User: A phenylalanine in a loop near the C-terminus stands out at this site on the eRF1 domain-containing protein of Haladaptatus pallidirubidus. How do replacements in a nanobody against that site fare?

Target: MRTRLLGTYSVEYATVQGLHQLVEKADEQLLDAEQREGRKRLDEFYSRLRDGDLVAYSIEEVEQAIRFGAVDTVLIASTVPRNQRKDLETSVEQQGGDDYVIASDTERGSQFVNAFSGVGALLRFPVK

Starting nanobody: EVQLVESGGGTVQPGGSLRLSCEVSGTGFTIIHMGWDRQAPGKQRELVATITDDGSIYYADSVKGRFAISRDKDKNTVYLEMNNLKPEDTAVYYCDVGVERNGVVTRIHSWGQGTQVTVSS

Co-folded model of the target and the binder:
């Protein structure tokens, strides 16, 4: 059999598989970047707690901030039930905020769950 | 449809004053907050001032004491009086409005245009 025929078939098949793998790796890189940003936002959350400024914690305070359109970023622990998490994510994204899931099996994530029931927010302006 | 009409920008010398306004038009919504963001070249967008429906006012530290926000509820218009302007205030200013419709709060801001404020001699 002619080498060109086999080579053409192999290259076309490998190219399709190559494109598929490239898409998968891009998705993995986006997930890693989101996880890194989530950690930065959690560090910011703790910093604002120390200063008492532009921060909300507990579901009640976060929901009030959502009603005022004041949420810049919501942080949600992975232990929060999926339906509640989706509701919070949707509400915050509709007002232009970001949302990040916080892994609860880390030291900072465990503190977040224990101290705040796994929900907190960075605010654009105070809500009273 | 919610639409924003901004005005009042320009060029002024340091120490000067400008007044920005933003009229919100449309039907079927309740305004939750009104205010301004700004973005200088090469910098991140920052909140300048906001007023909520209950009348509470917030200013960024960099403008506190020099800027005054107010609103006219009858005209759905928010104003920013900018006094004692400094070169650091040079930026594009964007009207930023939160509205509620059918229980959903969304944020509307002027897309891509904004109002240029330039403070230079």
């Amino acid at each position: 059999m002619r080498t060109r025929l086999l080579g053409t078939y192999s290259v076309e098949y490998a190219t399709v598989q190559g494109l598929h793998q490239l898409v998968e790796k891009a998705d993995e890189q986006l997930l890693d970047a989101e996880q890194r940003e989530g950690r930065k936002r959690l560090d910011e959350f703790y910093s604002r707690l120390r200063d008492g400024d532009l921060v909300a914690y507990s579901i009640e305070e976060v929901e009030q901030a959502i009603r005022f359109g004041a949420v810049d970023t919501v942080l949600i622990a992975s232990t929060v039930p999926r339906n509640q998490r989706k509701d919070l994510e949707t509400s915050v994204e509709q007002q232009g905020g970001d949302d990040y899931v916080i892994a609860s099996d880390t030291e900072r994530g465990s503190q977040f769950v224990n101290a705040f029931s796994g929900v907190g927010a960075l605010l654009r302006f105070p809500v009273k | 449809e919610v639409q924003l009409v901004e005005s009042g920008g320009g060029t002024v010398q340091p120490g000067g004053s400008l007044r920005l306004s933003c009229e919100v038009s449309g039907t079927g919504f309740t305004i939750i907050h009104m205010g301004w963001d700004r973005q200088a070249p090469g910098k991140q967008r920052e909140l300048v001032a906001t007023i909520t429906d209950d009348g509470s006012i917030y200013y960024a530290d960099s403008v506190k004491g020099r800027f005054a926000i107010s609103r006219d509820k009858d005209k759905n218009t928010v104003y920013l009086e900018m006094n004692n302007l400094k070169p650091e205030d040079t930026a594009v200013y964007y009207c930023d409005v939160g509205v509620e419709r059918n229980g959903v709060v969304t944020r509307i801001h002027s897309w891509g245009q904004g109002t240029q404020v330039t403070v230079s001699s």

Reply: All the structures and binding effects here come from calculation, not experiment. Numbering runs sequentially along each chain, without an antibody scheme. Each variant is compared with the baseline, the best design so far.

User: In the binder's CDR3, Val105 rests against target Arg67. What does Val105 to Ile do?

Reply: It is predicted to be severely damaging. No reliable binding pose emerges, so contacts cannot explain why one extra carbon costs so much.

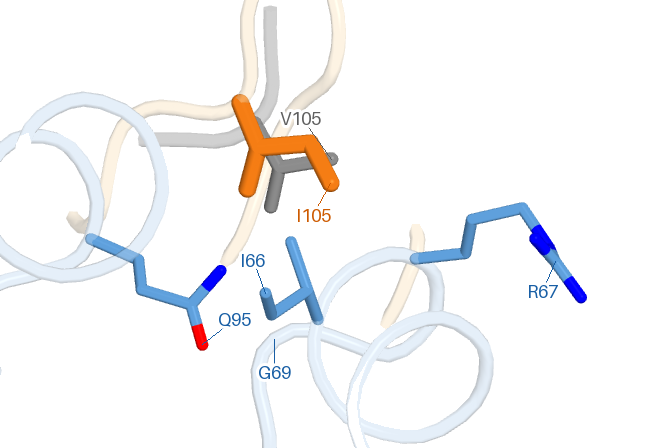
Val105 to Ile, overlaid on the baseline pose, with the old side chain gray, the new orange, and target Ile66, Arg67, Gly69 and Gln95 blue. Only one of the repeated predictions is pictured each time, with dashes for its possible hydrogen bonds; some don't hold up in repeat predictions, and the text doesn't count them.

User: Its neighbour Val104 only grazes target Gln94. What about Val104 to Ile?

Reply: This is predicted to be tolerated, with essentially no change. Isoleucine also just brushes Gln94, apparently adding nothing, and the baseline keeps valine.

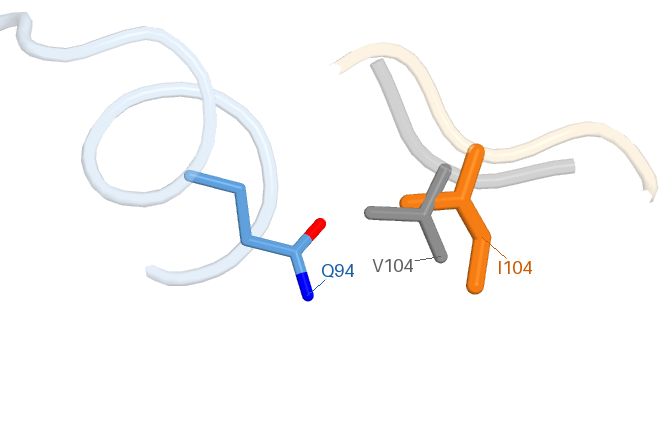
Val104 to Ile beside target Gln94.

User: Binder Ile32, in CDR1, touches target Phe68, and binder Thr106 touches target Gln94. How does Ile32 to Leu with Thr106 to Ile fare?

Reply: The pair is predicted to be damaging. Leu32 still meets Phe68, while Ile106 only skims target Gln94 and Gln95. Threonine may suit those polar neighbours better, but neither replacement is isolated.

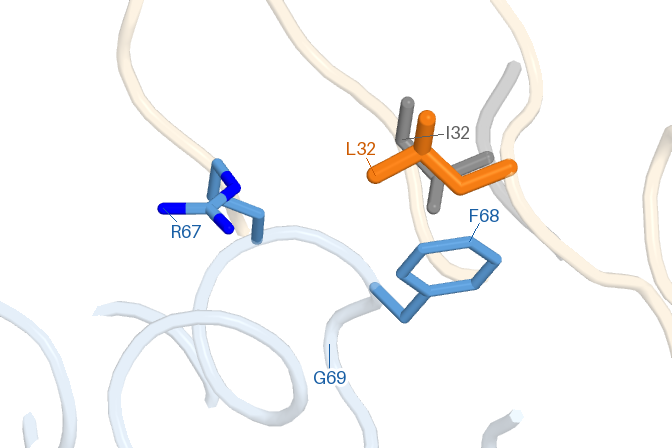
Ile32 to Leu near target Arg67, Phe68 and Gly69.

User: Binder Arg107 lies against target Gln95 and the similarly charged Arg124. And Arg107 to Lys?

Reply: That is predicted to be highly damaging, leaving no dependable pose. Lysine keeps the charge, so arginine's reach or its flat, hydrogen-bonding guanidinium group probably matters.

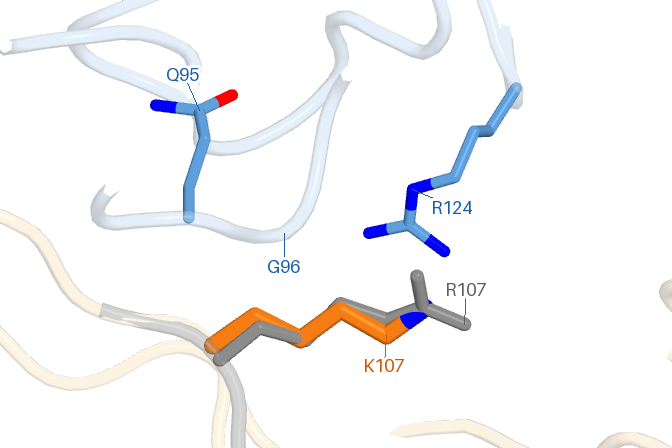
Arg107 to Lys, overlaid on the baseline pose, near target Gln95 and Arg124.

User: In CDR2, Tyr58 contacts target Phe125 and Pro126, while binder Asp96 forms a salt bridge with target Arg124. What about Tyr58 to Arg with Asp96 to Lys?

Reply: Together they are predicted to be severely damaging, and the binder's placement becomes uncertain. Added positive charge near Arg124 could be repulsive, though the blame cannot be divided.

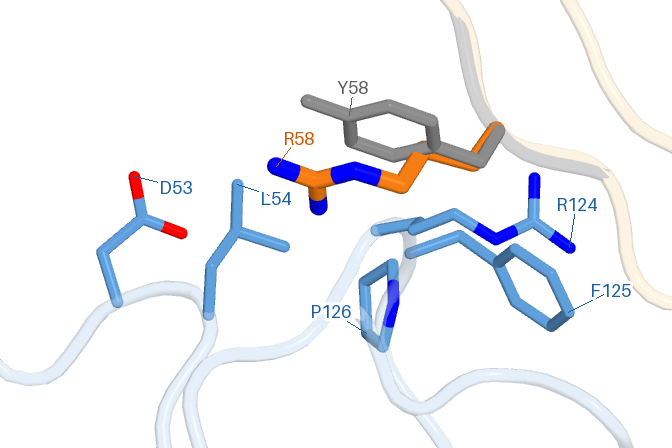
Tyr58 to Arg, overlaid on the baseline pose, near target Arg124, Phe125 and Pro126.

User: Back at the binder's contact with target Arg67, what does Val105 to Ala do?

Reply: It is predicted to be damaging, with no trustworthy pose. Alanine may be too short to cover the aliphatic stem of that arginine.

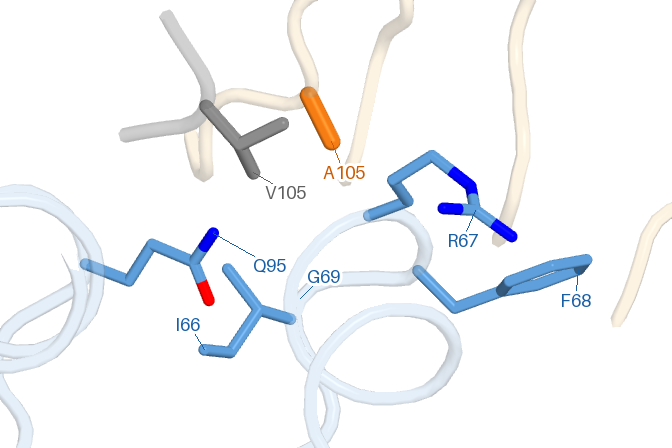
Val105 to Ala near target Ile66, Arg67 and Gln95.

User: Binder Thr50 sits against target Phe125. How about Thr50 to Ser?

Reply: This CDR2 replacement is predicted to be very damaging. The pose is unresolved, but serine lacks a methyl group that plausibly supports the aromatic ring.

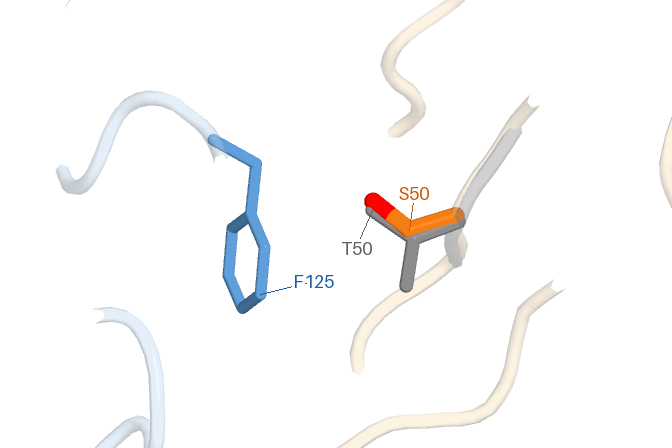
Thr50 to Ser, overlaid on the baseline pose, beside target Phe125.

User: Ser56 in CDR2 has no consistent target contact, and binder Val105 meets target Arg67. What happens with Ser56 to Phe plus Val105 to Ile?

Reply: The combination is predicted to be advantageous and becomes the baseline. Phe56 nestles against target Phe68, Phe125 and Val127, while Ile105 touches target Arg67 and Gln95.

Other contacts shift too. Binder Ile32 gains target Arg67, and binder His33 gains target Phe68 and a hydrogen bond to Gln95. Binder His33 and Thr52 leave Phe125, and binder Asp96 loses its salt bridge. Since Ile105 alone fares badly, the likely explanation is that the new ring fills a hydrophobic patch and settles the interface in a way that accommodates isoleucine.

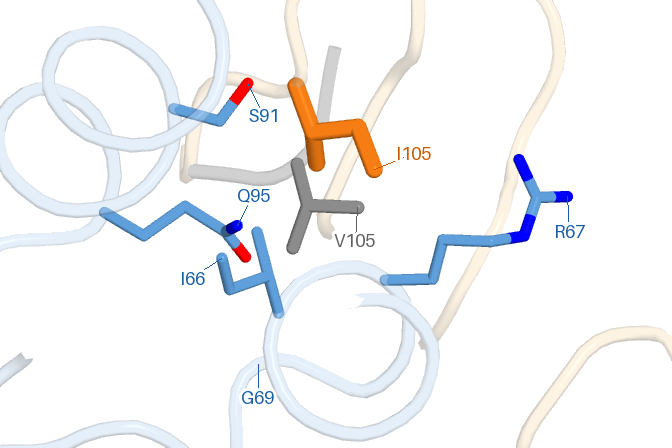
Val105 to Ile among target Ile66, Arg67, Ser91 and Gln95.

User: Binder Tyr58 still touches target Phe125 and Pro126, and binder Ile105 touches target Arg67 and Gln95. What about Tyr58 to Gln with Ile105 to Tyr?

Reply: This variant is predicted to be strongly damaging, and it docks differently. Gln58 meets target Leu54 and hydrogen-bonds to the backbone of Arg124, while Tyr105 lies against target Phe68, Gly69 and Gln95. Either the lost ring or the added bulk could displace the binder.

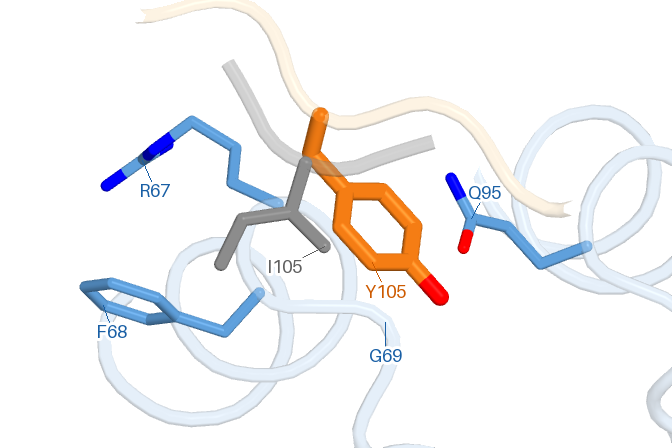
Ile105 to Tyr, with the baseline binder overlaid on the new pose, near target Phe68, Gly69 and Gln95.

User: Binder Ile32 now rests on target Arg67. Binder Arg107 hydrogen-bonds to the backbones of target Gly69 and Gln95, and pairs its own backbone with that of Gln94. And Ile32 to Trp with Arg107 to Thr?

Reply: They are predicted to be severely damaging, yielding no credible pose. Threonine probably cannot span arginine's hydrogen bonds, and tryptophan may crowd the interface, but the effects are not separated.

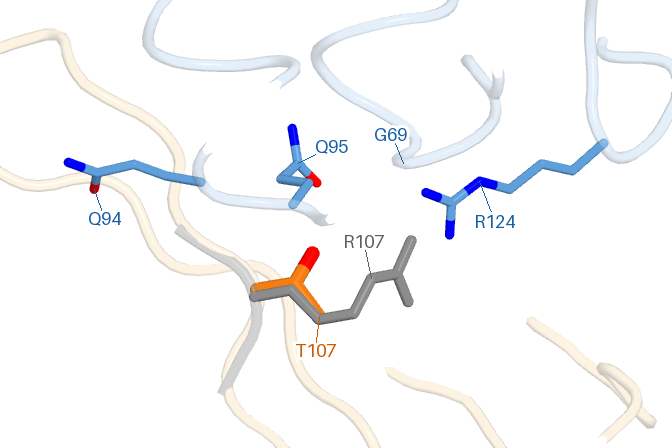
Arg107 to Thr, overlaid on the baseline pose, near target Gly69, Gln94, Gln95 and Arg124.

User: Binder Phe56 contacts target Phe68, Phe125 and Val127. What does Phe56 to Ala do?

Reply: Removing the ring is predicted to be highly damaging. Alanine makes no lasting contact and the pose changes, which suggests that Phe56 anchors this baseline.

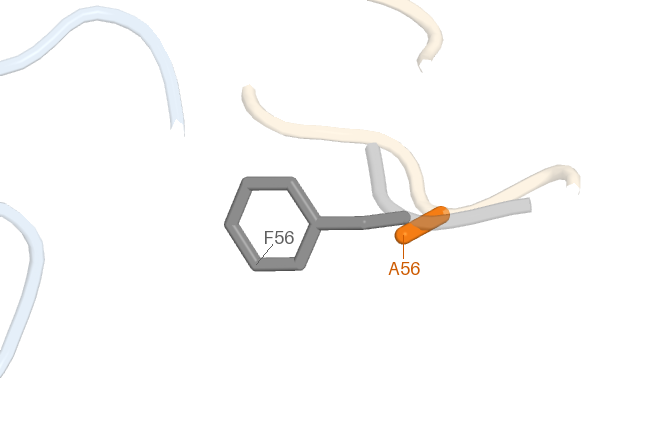
Phe56 to Ala, with the baseline binder overlaid on the new pose and no target residue near enough to draw.

User: And Phe56 to Lys, facing the same patch?

Reply: That too is predicted to be highly damaging, with no well-defined pose. A long, charged chain seems a poor substitute for a ring among nonpolar residues.

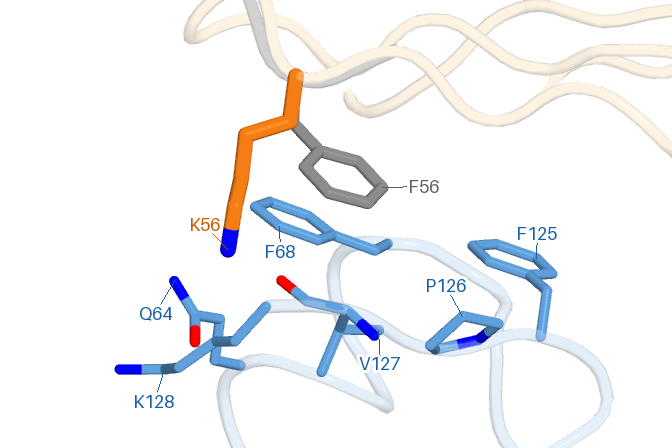
Phe56 to Lys, overlaid on the baseline pose, near target Phe68, Phe125 and Val127.

User: In this baseline, binder Val104 presses on target Gln94. How does Val104 to Ile fare here?

Reply: Here it is predicted to be advantageous, and it joins the baseline. Ile104 reaches Asp87 and Thr90 on a target helix. The same replacement is neutral in the starting design, so the rearranged interface probably brings that helix within reach.

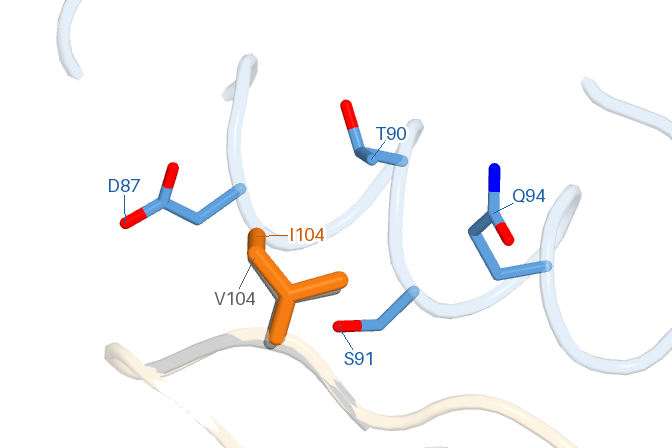
Val104 to Ile near target Asp87, Thr90, Ser91 and Gln94.

User: Binder Phe56 retains its hydrophobic patch, and binder Arg107 its backbone partners, close to target Arg124. What about Phe56 to Tyr with Arg107 to Glu?

Reply: The pair is predicted to be very damaging, with no convincing pose. Glutamate might complement Arg124, but its side chain cannot donate arginine's hydrogen bonds. Burying tyrosine's hydroxyl could also be costly, so either may be responsible.

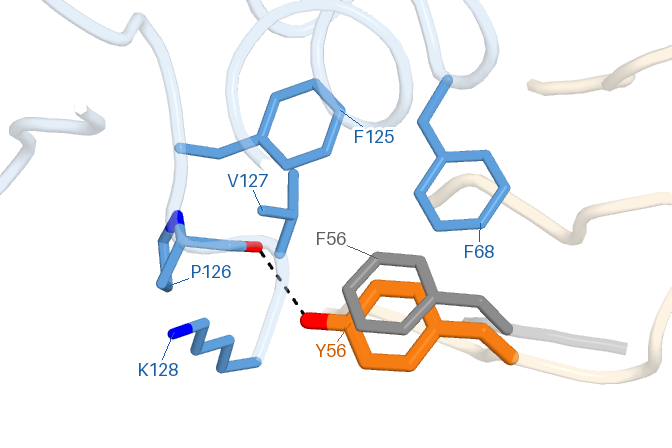
Phe56 to Tyr near target Phe68, Phe125 and Val127.

User: Thr52 in CDR2 now leans on target Phe68. What does Thr52 to Phe do?

Reply: It is predicted to be severely damaging. The binder cannot be placed reliably, perhaps because there is no room for another ring.

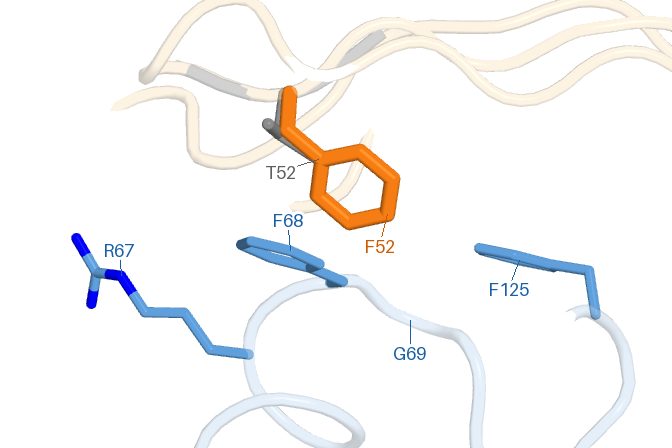
Thr52 to Phe, overlaid on the baseline pose, near target Arg67, Phe68 and Phe125.

User: And Thr52 to Ser, at that same contact?

Reply: Serine is predicted to be advantageous and is carried forward. It still touches target Phe68, so the contacts do not explain the gain, though a cramped position would fit both results.

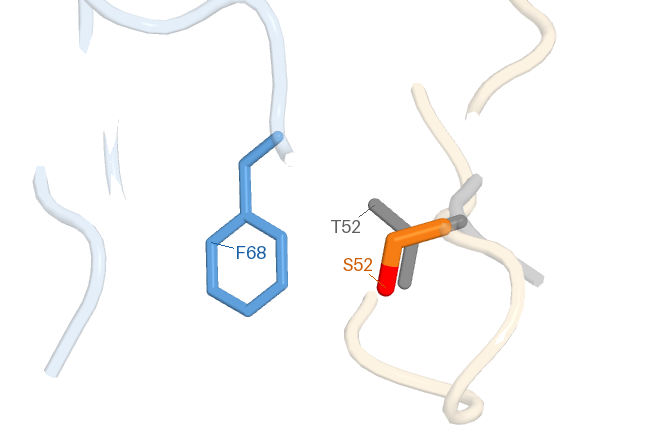
Thr52 to Ser beside target Phe68.

User: Which design comes out best overall?

Reply: The one combining Thr52 to Ser, Ser56 to Phe, Val104 to Ile and Val105 to Ile. It is predicted to be far better than the start, with a confidently modelled interface.

Final nanobody: EVQLVESGGGTVQPGGSLRLSCEVSGTGFTIIHMGWDRQAPGKQRELVATISDDGFIYYADSVKGRFAISRDKDKNTVYLEMNNLKPEDTAVYYCDVGVERNGIITRIHSWGQGTQVTVSS

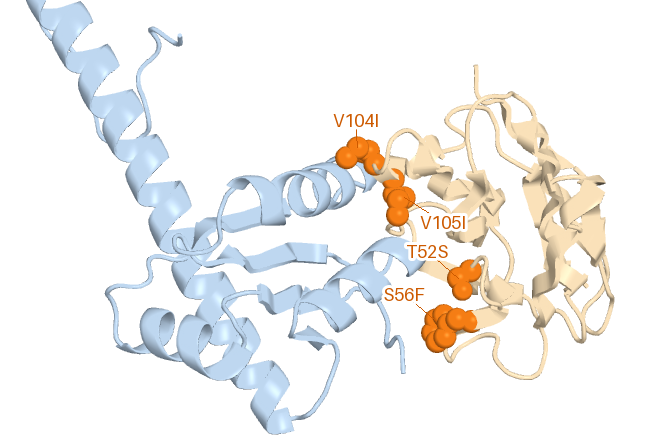
The whole final complex, with the target pale blue, the binder pale orange and side chains that differ from the start as orange spheres.

User: What does this target want from a binder?

Reply: The predictions favor hydrophobic cover for target Phe68, Phe125 and Val127, centred on binder Phe56. Around it, they favor threonine at binder position 50 and a small serine at 52. Binder Leu47 and Tyr58 also contact Phe125, though their individual contributions are untested.

Along the target helices, they favor binder Arg107 for its hydrogen bonds to the target backbone, and isoleucines at 104 and 105 once Phe56 is present. In the final model, binder Asp53 and Glu100 also form salt bridges with target Arg67, and binder His33 hydrogen-bonds to target Gln95.

In the binder, the predictions disfavor alanine or lysine at 56, a bulky ring at 52, trimming 50 or 105, and exchanging Arg107 even for lysine. Adding positive charge at 58 and 96 together, near target Arg124, is also expected to weaken binding.